A binder for this site has to satisfy two kinds of chemistry at once. Much of the surface is greasy, with aliphatic and aromatic side chains that reward close, well-fitted packing. Acidic groups sit among them, and the chain ends here in a loop whose backbone can still form hydrogen bonds. A purely oily binder would neglect the polar groups, and a purely polar one would waste the hydrophobic surface.

The target is a bacterial plasmid stabilization protein, and the sequence shown may be only one domain of it. The binder is a nanobody, a single antibody domain that makes contact mostly through three loops, CDR1, CDR2 and CDR3. Nothing here has been tested at the bench: the structures are computed, and each effect on binding is a model's prediction. Residues are numbered sequentially along each chain.

Target sequence: MILKNVGSVPQTPIYLPEARNAVKKLPPAIKPSVKHGIERFINHPFDGKELVDELSSFRSIAIGKYRIIYMIIEKQRLIEIYFIGHRRDVYMSFKELLEKINKSPF

Starting nanobody: QVKLEESGGGLVQAGGSLRLSCAASERLTALARMAWFRQAPGAEREFVAVILLLGGKTYYADSVKGRFTISRDNAKVTVYLQMNNLKREDTAVYFCAVREGTITGGGVESFDYWGQGTQVTVSS

Computed backbone of the complex, before any changes:
């Protein structure tokens, strides 16, 4: 209910495997700016846009043409980065990932 | 490392009920799933039920559908298995397991963390 201001304390985000892999595959010309953008947003994690519908548990932040999909874990003061991709297809690709995860018991 | 602790096992008469609990030592990511498996003496470990933490979707082995219900608490660190109308063939050690990975596939071998198990014995 009551939101706490936790954005003033820097913290290292946790990258899920798909997000970590996406960072590795970023074009070399873009990779430094995306990494710097992530370092800056972790100080202000509530500035990201809250997503809707099946993505309503997540937020996104824009860094140029790229989008970072993440979740804030307030109790533990953690940021979990779930997906990174070009704005053109990031949300569709993440929805497809969630659908695959939900299709089977494993 | 995530540690899992099962409780609630015991001896019960056929037709009876038990509720198992599994507590995780720390928060799991939204893409994790928690499951129950069981192993009868001399048998291979078999899948019982699983709950996907994001969205709460559940799956059951055919042998327990309609009798067992998997659920979780609001904090998402404890999972329950409500077992109704128990039968002698339900006698087994029940294990809690967690798959923390975000990559799909892999079957039962993809579960990363396992509890030590709790015995369920169904008598006549």
């Amino acid at each position: 209910m009551i939101l706490k201001n936790v954005g003033s304390v820097p913290q290292t985000p946790i990258y899920l495997p798909e997000a970590r892999n996406a960072v590795k595959k970023l074009p070399p010309a873009i990779k430094p700016s995306v990494k710097h953008g992530i370092e800056r947003f972790i100080n202000h994690p509530f500035d990201g846009k809250e997503l809707v519908d099946e993505l309503s548990s997540f937020r996104s932040i824009a860094i140029g043409k790229y989008r970072i999909i993440y979740m804030i874990i307030e109790k533990q003061r953690l940021i979990e980065i779930y997906f990174i991709g070009h704005r053109r297809d990031v949300y569709m690709s993440f929805k497809e990932l969630l659908e695959k995860i939900n299709k089977s018991p494993f | 490392q995530v540690k899992l602790e099962e409780s609630g096992g015991g001896l019960v008469q056929a037709g009876g009920s038990l509720r198992l609990s599994c507590a995780a030592s720390e928060r799991l990511t939204a893409l994790a799933r928690m499951a129950w498996f069981r192993q009868a003496p001399g048998a291979e470990r078999e899948f019982v039920a699983v709950i996907l933490l994001l969205g709460g979707k559940t799956y059951y082995a055919d042998s327990v559908k309609g009798r067992f219900t998997i659920s979780r608490d609001n904090a998402k660190v404890t999972v329950y298995l409500q077992m109704n109308n128990l039968k002698r063939e339900d006698t087994a050690v029940y294990f809690c397991a967690v798959r923390e990975g975000t990559i799909t596939g892999g079957g039962v071998e993809s579960f990363d963390y396992w509890g030590q198990g709790t015995q369920v014995t169904v008598s006549s």

In the starting model, CDR1 lies over the target's Ile73, Glu80 and Tyr82, with the binder's Arg27 forming a salt bridge to Glu80. CDR2 reaches Phe58, Leu98 and the stretch from Ile101 to Pro105. CDR3 touches Pro17, Glu18 and the final residue, Phe106. This design is the first current lead.

What happens when the current lead takes A30L + L52T + L54F + G101D, one mutation in CDR1, two in CDR2 and one in CDR3?

Prediction: The mutant is predicted to bind better, and all four mutations carry forward. Ala30 packs on the target's Met71 and Tyr82; Leu30 keeps both and adds Phe58. Leu52 packs on Ile101 and Asn102, whereas Thr52 keeps Ile101 and hydrogen-bonds to Asn102. Leu54 touches Phe58 and Leu98; Phe54 keeps only Leu98, but its backbone gains a hydrogen bond to Asn102. Residue 101 has no steady contact before or after. Larger hydrophobic groups and a new polar contact plausibly help, though the gain can't be divided among the four.

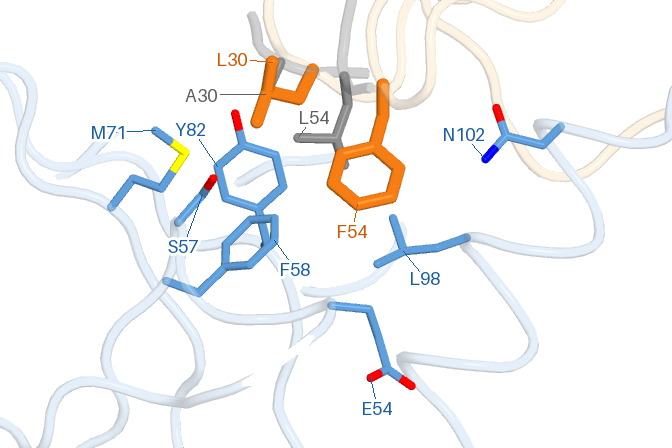
A30L and L54F near the target's Phe58, Met71, Tyr82, Leu98 and Asn102, with the old side chains gray, the new ones orange and the target's residues blue. The close-ups each come from a single predicted structure, whose polar contacts are dashed; some don't hold up in repeat predictions, and the text doesn't count them.

How does the current lead respond to G55D + K57P, both in CDR2?

Prediction: This pair is computed to be unfavorable, so the lead is unchanged. Gly55 only grazes the target's Asn102, and Asp55 has no steady contact. Pro57 still packs on Asn102, as Lys57 does. Elsewhere, Thr52 loses its packing on Ile101 and Arg99 loses its hydrogen bond to the backbone of Phe106, while Thr104 and Gly105 gain contacts near the chain end. The losses may outweigh the gains, but neither mutation can be blamed alone.

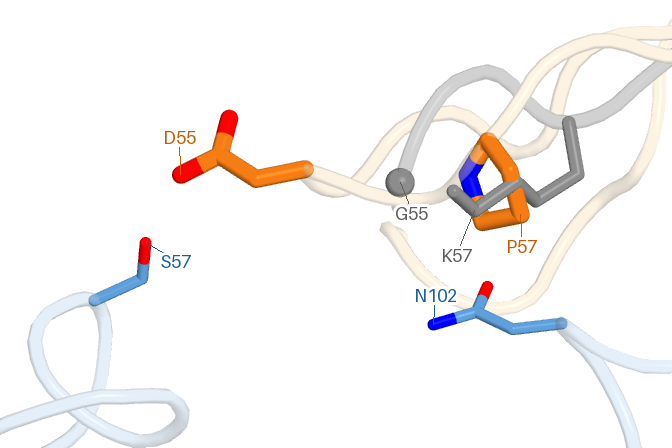
G55D and K57P beside the target's Ser57 and Asn102.

Is the aromatic ring at CDR2 position 54 useful, or would F54L serve as well?

Prediction: F54L underperforms the current lead in silico and is dropped. Phe54 packs on the target's Leu98 and its backbone hydrogen-bonds to Asn102. Leu54 still packs on Leu98, but the hydrogen bond is gone. The smaller side chain probably also offers less surface for packing.

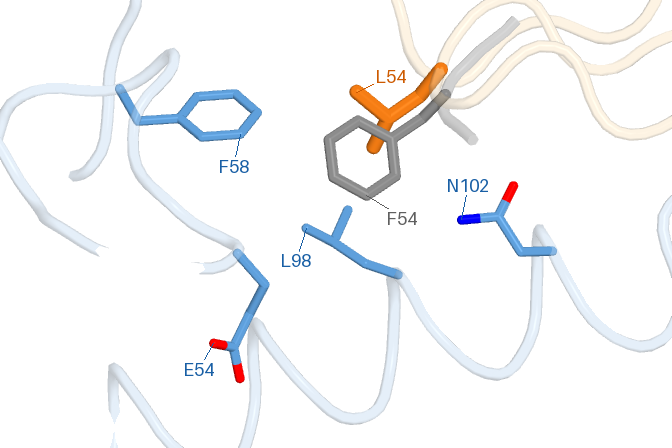
F54L near the target's Glu54, Phe58, Leu98 and Asn102.

Can CDR3 profit from a larger side chain through G106V?

Prediction: The mutation is predicted to be neutral, and the current lead stays as it is. Both Gly106 and Val106 make only marginal contact with the target's Phe106. Nearby, Thr104 gains packing on Ser104 while Thr102 loses packing on Ile101. With so little contact at position 106, the extra bulk likely has little to act on.

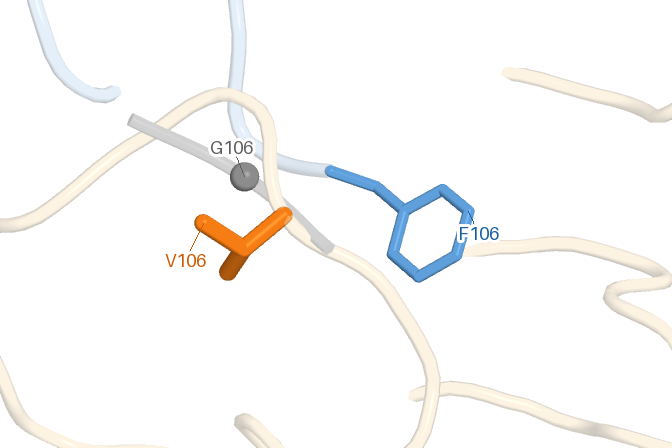
G106V next to the target's Phe106.

What does L31Q + F111L do, changing CDR1 and CDR3 together?

Prediction: The mutant is predicted to bind far worse and is not kept. In the current lead, Leu31 packs on the target's Leu16, Tyr82 and Ile101, and Phe111 packs on Phe106. The model doesn't settle on a reliable placement for the mutant, so its new contacts can't be read. A polar glutamine probably suits that hydrophobic surroundings poorly, but F111L changes at the same time and the two effects are not separated.

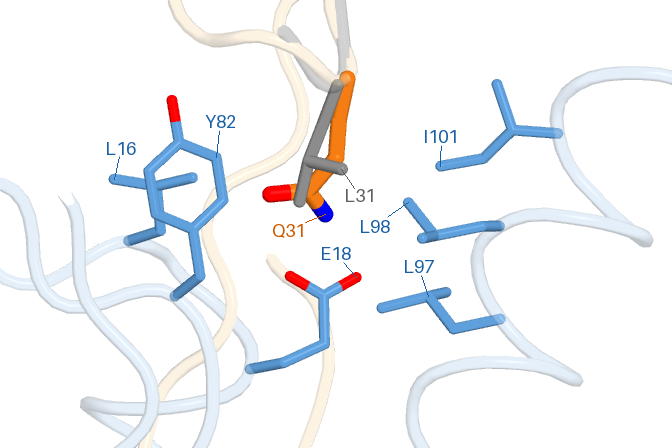
L31Q, laid onto the earlier design's pose, near the target's Leu16, Glu18, Tyr82, Leu97, Leu98 and Ile101.

Would a flexible, unbranched side chain do at position 54, in F54M + G105L?

Prediction: Together these mutations are predicted to be deleterious, and the current lead holds. Phe54 packs on the target's Leu98 and has its backbone hydrogen bond to Asn102; Met54 has neither, and packs on Phe58 instead. In CDR3, Gly105 has no steady contact and Leu105 merely brushes Lys100. Losing the ring's contacts may contribute, although the pair doesn't isolate it.

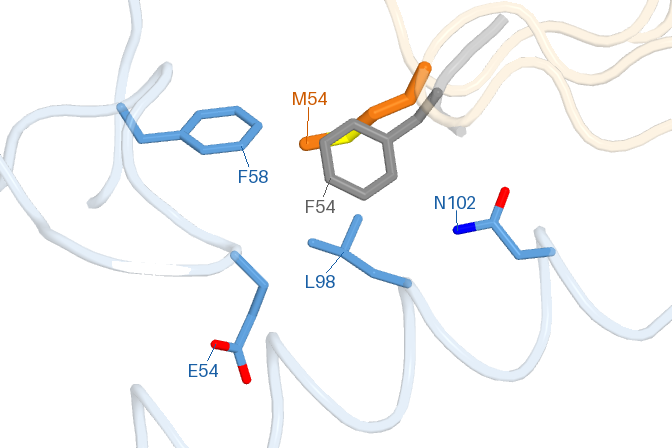
F54M near the target's Glu54, Phe58, Leu98 and Asn102.

What follows from R27V + T102K, which removes a positive charge from CDR1 and adds one to CDR3?

Prediction: The pair is predicted to destabilize the complex strongly, and it is discarded. Arg27 packs on the target's Ile73 and forms a salt bridge with Glu80; Thr102 hydrogen-bonds to Glu18 and packs on Ile101. No dependable pose emerges for the mutant, so its replacement contacts are unknown. Uncharged valine can't form the salt bridge, which may account for part of the drop, but T102K could also contribute.

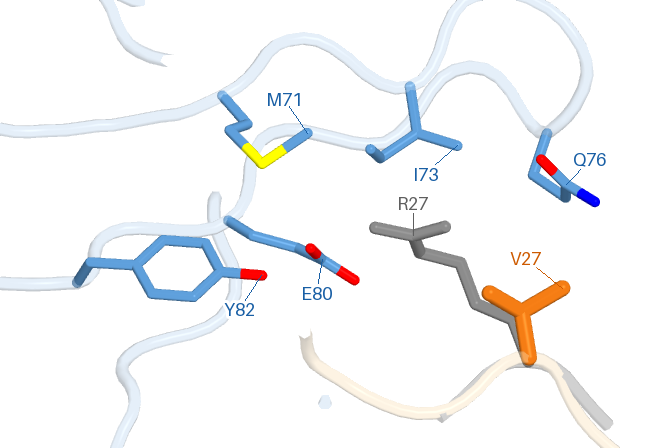
R27V, laid onto the earlier design's pose, near the target's Met71, Ile73, Gln76, Glu80 and Tyr82.

Does the branching of the CDR1 side chain matter in L30I?

Prediction: No real change is expected; L30I is computed to be neutral, and Leu30 stays in the current lead. Both residues pack on the target's Phe58, Met71 and Tyr82, and both keep the backbone hydrogen bond to Tyr82. The two side chains are equally hydrophobic and alike in size, which probably explains the tie.

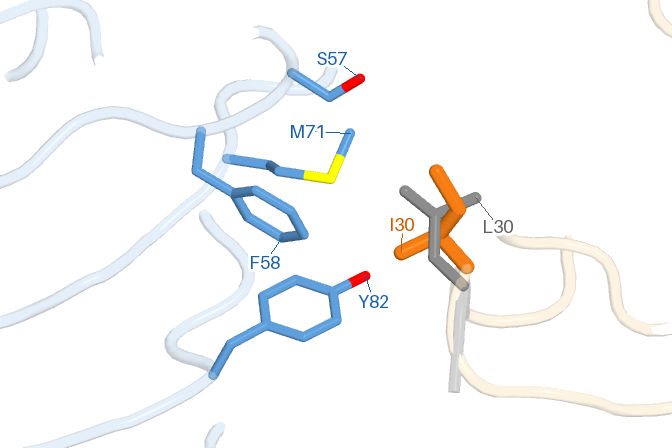
L30I near the target's Ser57, Phe58, Met71 and Tyr82.

What if one positive side chain in CDR1 replaces another, through R33K?

Prediction: R33K is predicted to be beneficial and joins the current lead. Arg33 packs on the target's Ile101 and Phe106, and its side chain hydrogen-bonds to the backbone of Phe106. Lys33 keeps all of this and adds hydrogen bonds to the backbone of Ile101 and Ser104, while the framework's Phe47 gains packing on Pro105. The fuller set of polar contacts along the chain end is a likely reason.

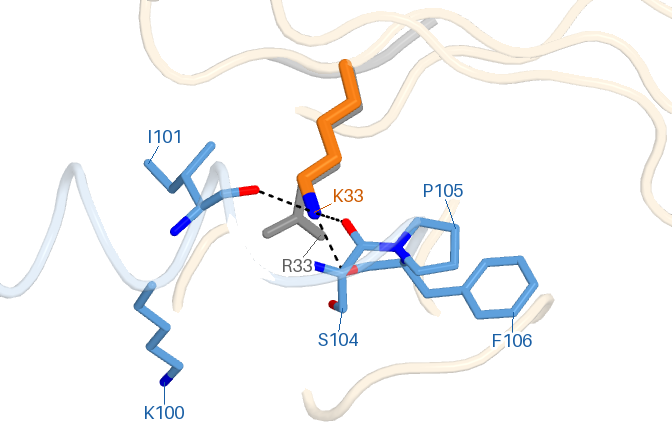
R33K near the target's Lys100, Ile101, Ser104, Pro105 and Phe106.

How does the updated lead fare with L31F + V50A + G55S + F111L, spread over all three CDRs?

Prediction: The four-way mutant is predicted to bind far worse, and none of its mutations is retained. Before the change, Leu31 packs on the target's Leu16, Tyr82 and Ile101, Val50 on Pro105 and Phe111 on Phe106, while Gly55 scarcely meets Asn102. The modelled pose of the mutant is too uncertain to say what replaces these contacts. Smaller side chains at 50 and 111 could weaken packing, but the cause can't be assigned.

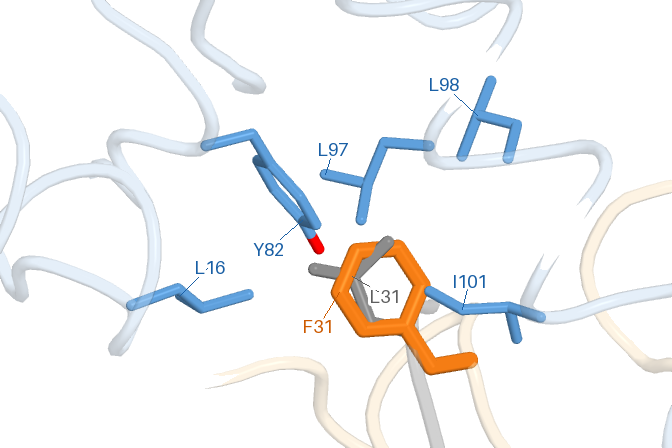
L31F near the target's Leu16, Tyr82, Leu97, Leu98 and Ile101.

Is any positive charge enough at these two sites, as R27K + K57R would ask of CDR1 and CDR2?

Prediction: This mutant underperforms by a wide margin in silico, leaving the current lead in place. Lys27 keeps the packing on the target's Ile73 but not Arg27's salt bridge with Glu80. Arg57 packs on Asn102 just as Lys57 does, and Leu30 loses its contact with Phe58. The missing salt bridge is a plausible contributor, though the two mutations are tested only together.

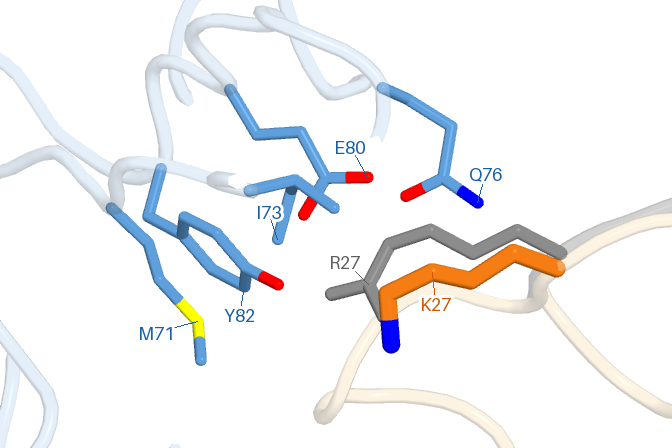
R27K near the target's Met71, Ile73, Gln76, Glu80 and Tyr82.

What does a large, charged side chain do in CDR3, in T102R?

Prediction: T102R is predicted to be neutral, so the current lead is kept. Thr102 hydrogen-bonds to the target's Glu18 and packs on Ile101; Arg102 has no steady contact. Around it, Ile103 leaves Pro17 for Leu97 and Ile101, Thr104 gains Lys100, Thr29 loses Tyr82 and Lys33 loses its packing on Phe106. These gains may roughly offset the losses.

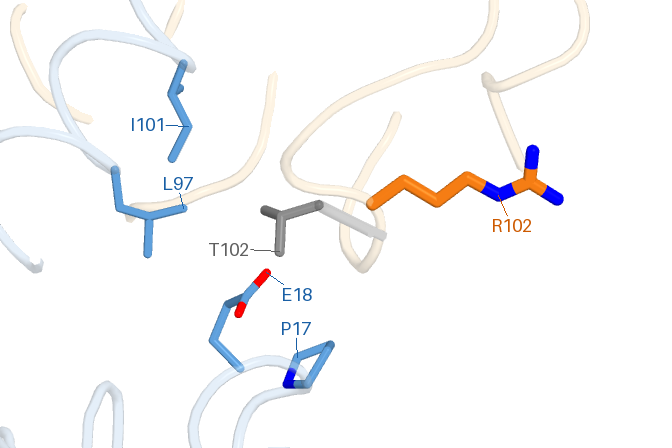
T102R near the target's Pro17, Glu18, Leu97 and Ile101.

What happens when CDR3 takes E100Q + F111S?

Prediction: The pair is computed to be highly unfavorable and goes no further. Phe111 packs on the target's Phe106, while Ser111 has no steady contact; residue 100 has none in either version. The whole pose shifts, and Lys33 and Phe47 also lose contacts with Phe106. Replacing an aromatic ring with a small polar group probably hurts here, although E100Q is not tested separately.

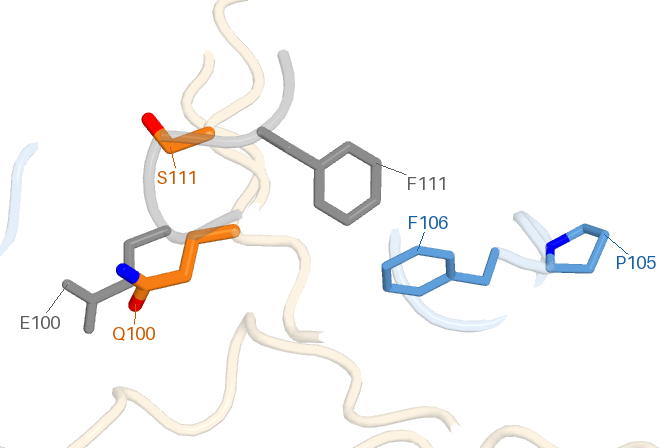
E100Q and F111S near the target's Pro105 and Phe106.

Can more polar side chains work at the edge of the site, in T29N in CDR1 + I103T in CDR3?

Prediction: The double mutant outperforms its parent in silico, and both mutations enter the current lead. Asn29 packs on the target's Leu16 and Tyr82, as Thr29 does. Thr103 keeps Ile103's packing on Pro17 and adds Glu18. Asp101 also gains packing on Pro17, and the backbone of Phe54 a hydrogen bond to Asn102. A polar residue beside acidic Glu18 may suit the site better than isoleucine, but the benefit belongs to the pair.

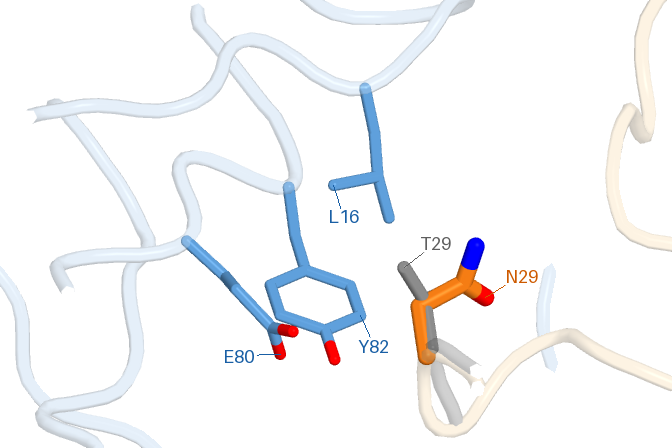
T29N near the target's Leu16, Glu80 and Tyr82.

What does L31F do by itself in CDR1?

Prediction: Alone, L31F is predicted to be strongly deleterious, so Leu31 remains. Leu31 packs on the target's Leu16, Tyr82 and Ile101. Phe31 keeps these and adds Glu18, Phe94, Leu97 and Leu98, yet Phe47 loses Pro105 and Thr52 loses Ile101. The contact list doesn't explain so large a drop; the ring may simply be too bulky for the space.

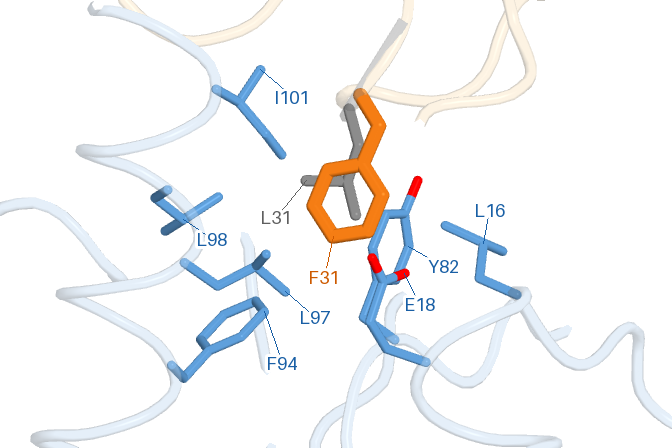
L31F near the target's Leu16, Glu18, Tyr82, Phe94, Leu97, Leu98 and Ile101.

And F111L, now tried alone in CDR3?

Prediction: F111L is predicted to bind worse, and the current lead is untouched. Both Phe111 and Leu111 pack on the target's Phe106, so the listed contacts don't separate them. The loss of the aromatic ring, with its larger surface, is a reasonable inference for the difference.

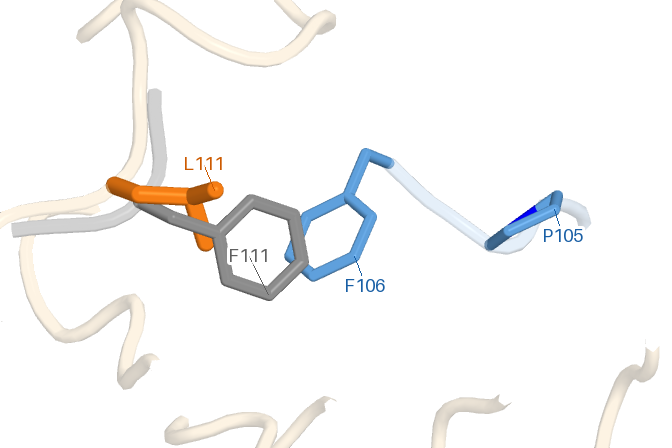
F111L near the target's Pro105 and Phe106.

Finally, how does the lead take K33F + T52H + K57L + F111L?

Prediction: The combination is predicted to destabilize the complex severely, and it is rejected. Lys33's hydrogen bonds to the backbone of the target's Ile101, Ser104 and Phe106 vanish; Phe33 packs only on Pro105 and Phe106. His52 packs on Ile101 and Asn102 and hydrogen-bonds to the backbone of Ile101 and Lys103. Leu57 still meets Asn102, and Leu111 still meets Phe106. An uncharged ring can't replace lysine's polar contacts, a likely part of the problem, but the shares remain unresolved.

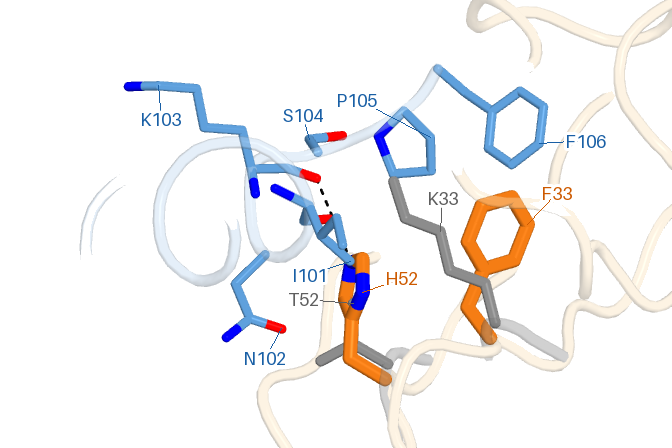
K33F and T52H near the target's Ile101, Asn102, Lys103, Ser104, Pro105 and Phe106.

The best design overall is therefore the lead formed by T29N + I103T. Relative to the start it carries T29N, A30L, R33K, L52T, L54F, G101D and I103T, and it is predicted to bind far better.

Final nanobody: QVKLEESGGGLVQAGGSLRLSCAASERLNLLAKMAWFRQAPGAEREFVAVITLFGGKTYYADSVKGRFTISRDNAKVTVYLQMNNLKREDTAVYFCAVREDTTTGGGVESFDYWGQGTQVTVSS

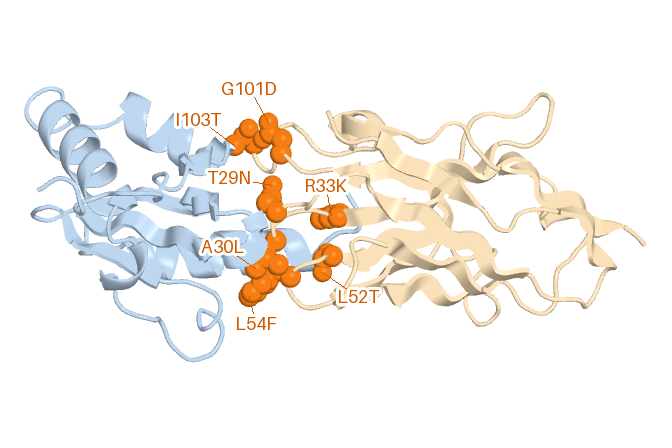
The whole final complex, with the target pale blue, the binder pale orange and the side chains that differ from the start shown as orange spheres.

What does this target want from a binder? In CDR1, the predictions favor arginine at 27, facing Glu80: both replacements tried there fare far worse, though always with a second mutation. They favor a medium-sized aliphatic residue at 30, where leucine and isoleucine tie, and leucine at 31, where phenylalanine alone is strongly disfavored and glutamine fails in a pair. Lysine at 33 suits the backbone of the chain end better than arginine.

In CDR2, phenylalanine is favored at 54 over leucine, and probably over methionine. Threonine at 52 belongs to a successful group, but its own share is unknown. Lysine at 57 has no proven advantage, since its replacements were tried only in combinations.

In CDR3, the predictions favor an aromatic residue at 111 against Phe106. Asparagine at 29, in CDR1, and threonine at 103 help as a pair. Position 102 tolerates arginine despite the lost contact with Glu18, and position 106 tolerates valine. The main things to avoid are giving up the charge at 27 or 33, shrinking the ring at 54 or 111, and assuming that more contacts mean better binding: L31F gains several and is still predicted to be much worse.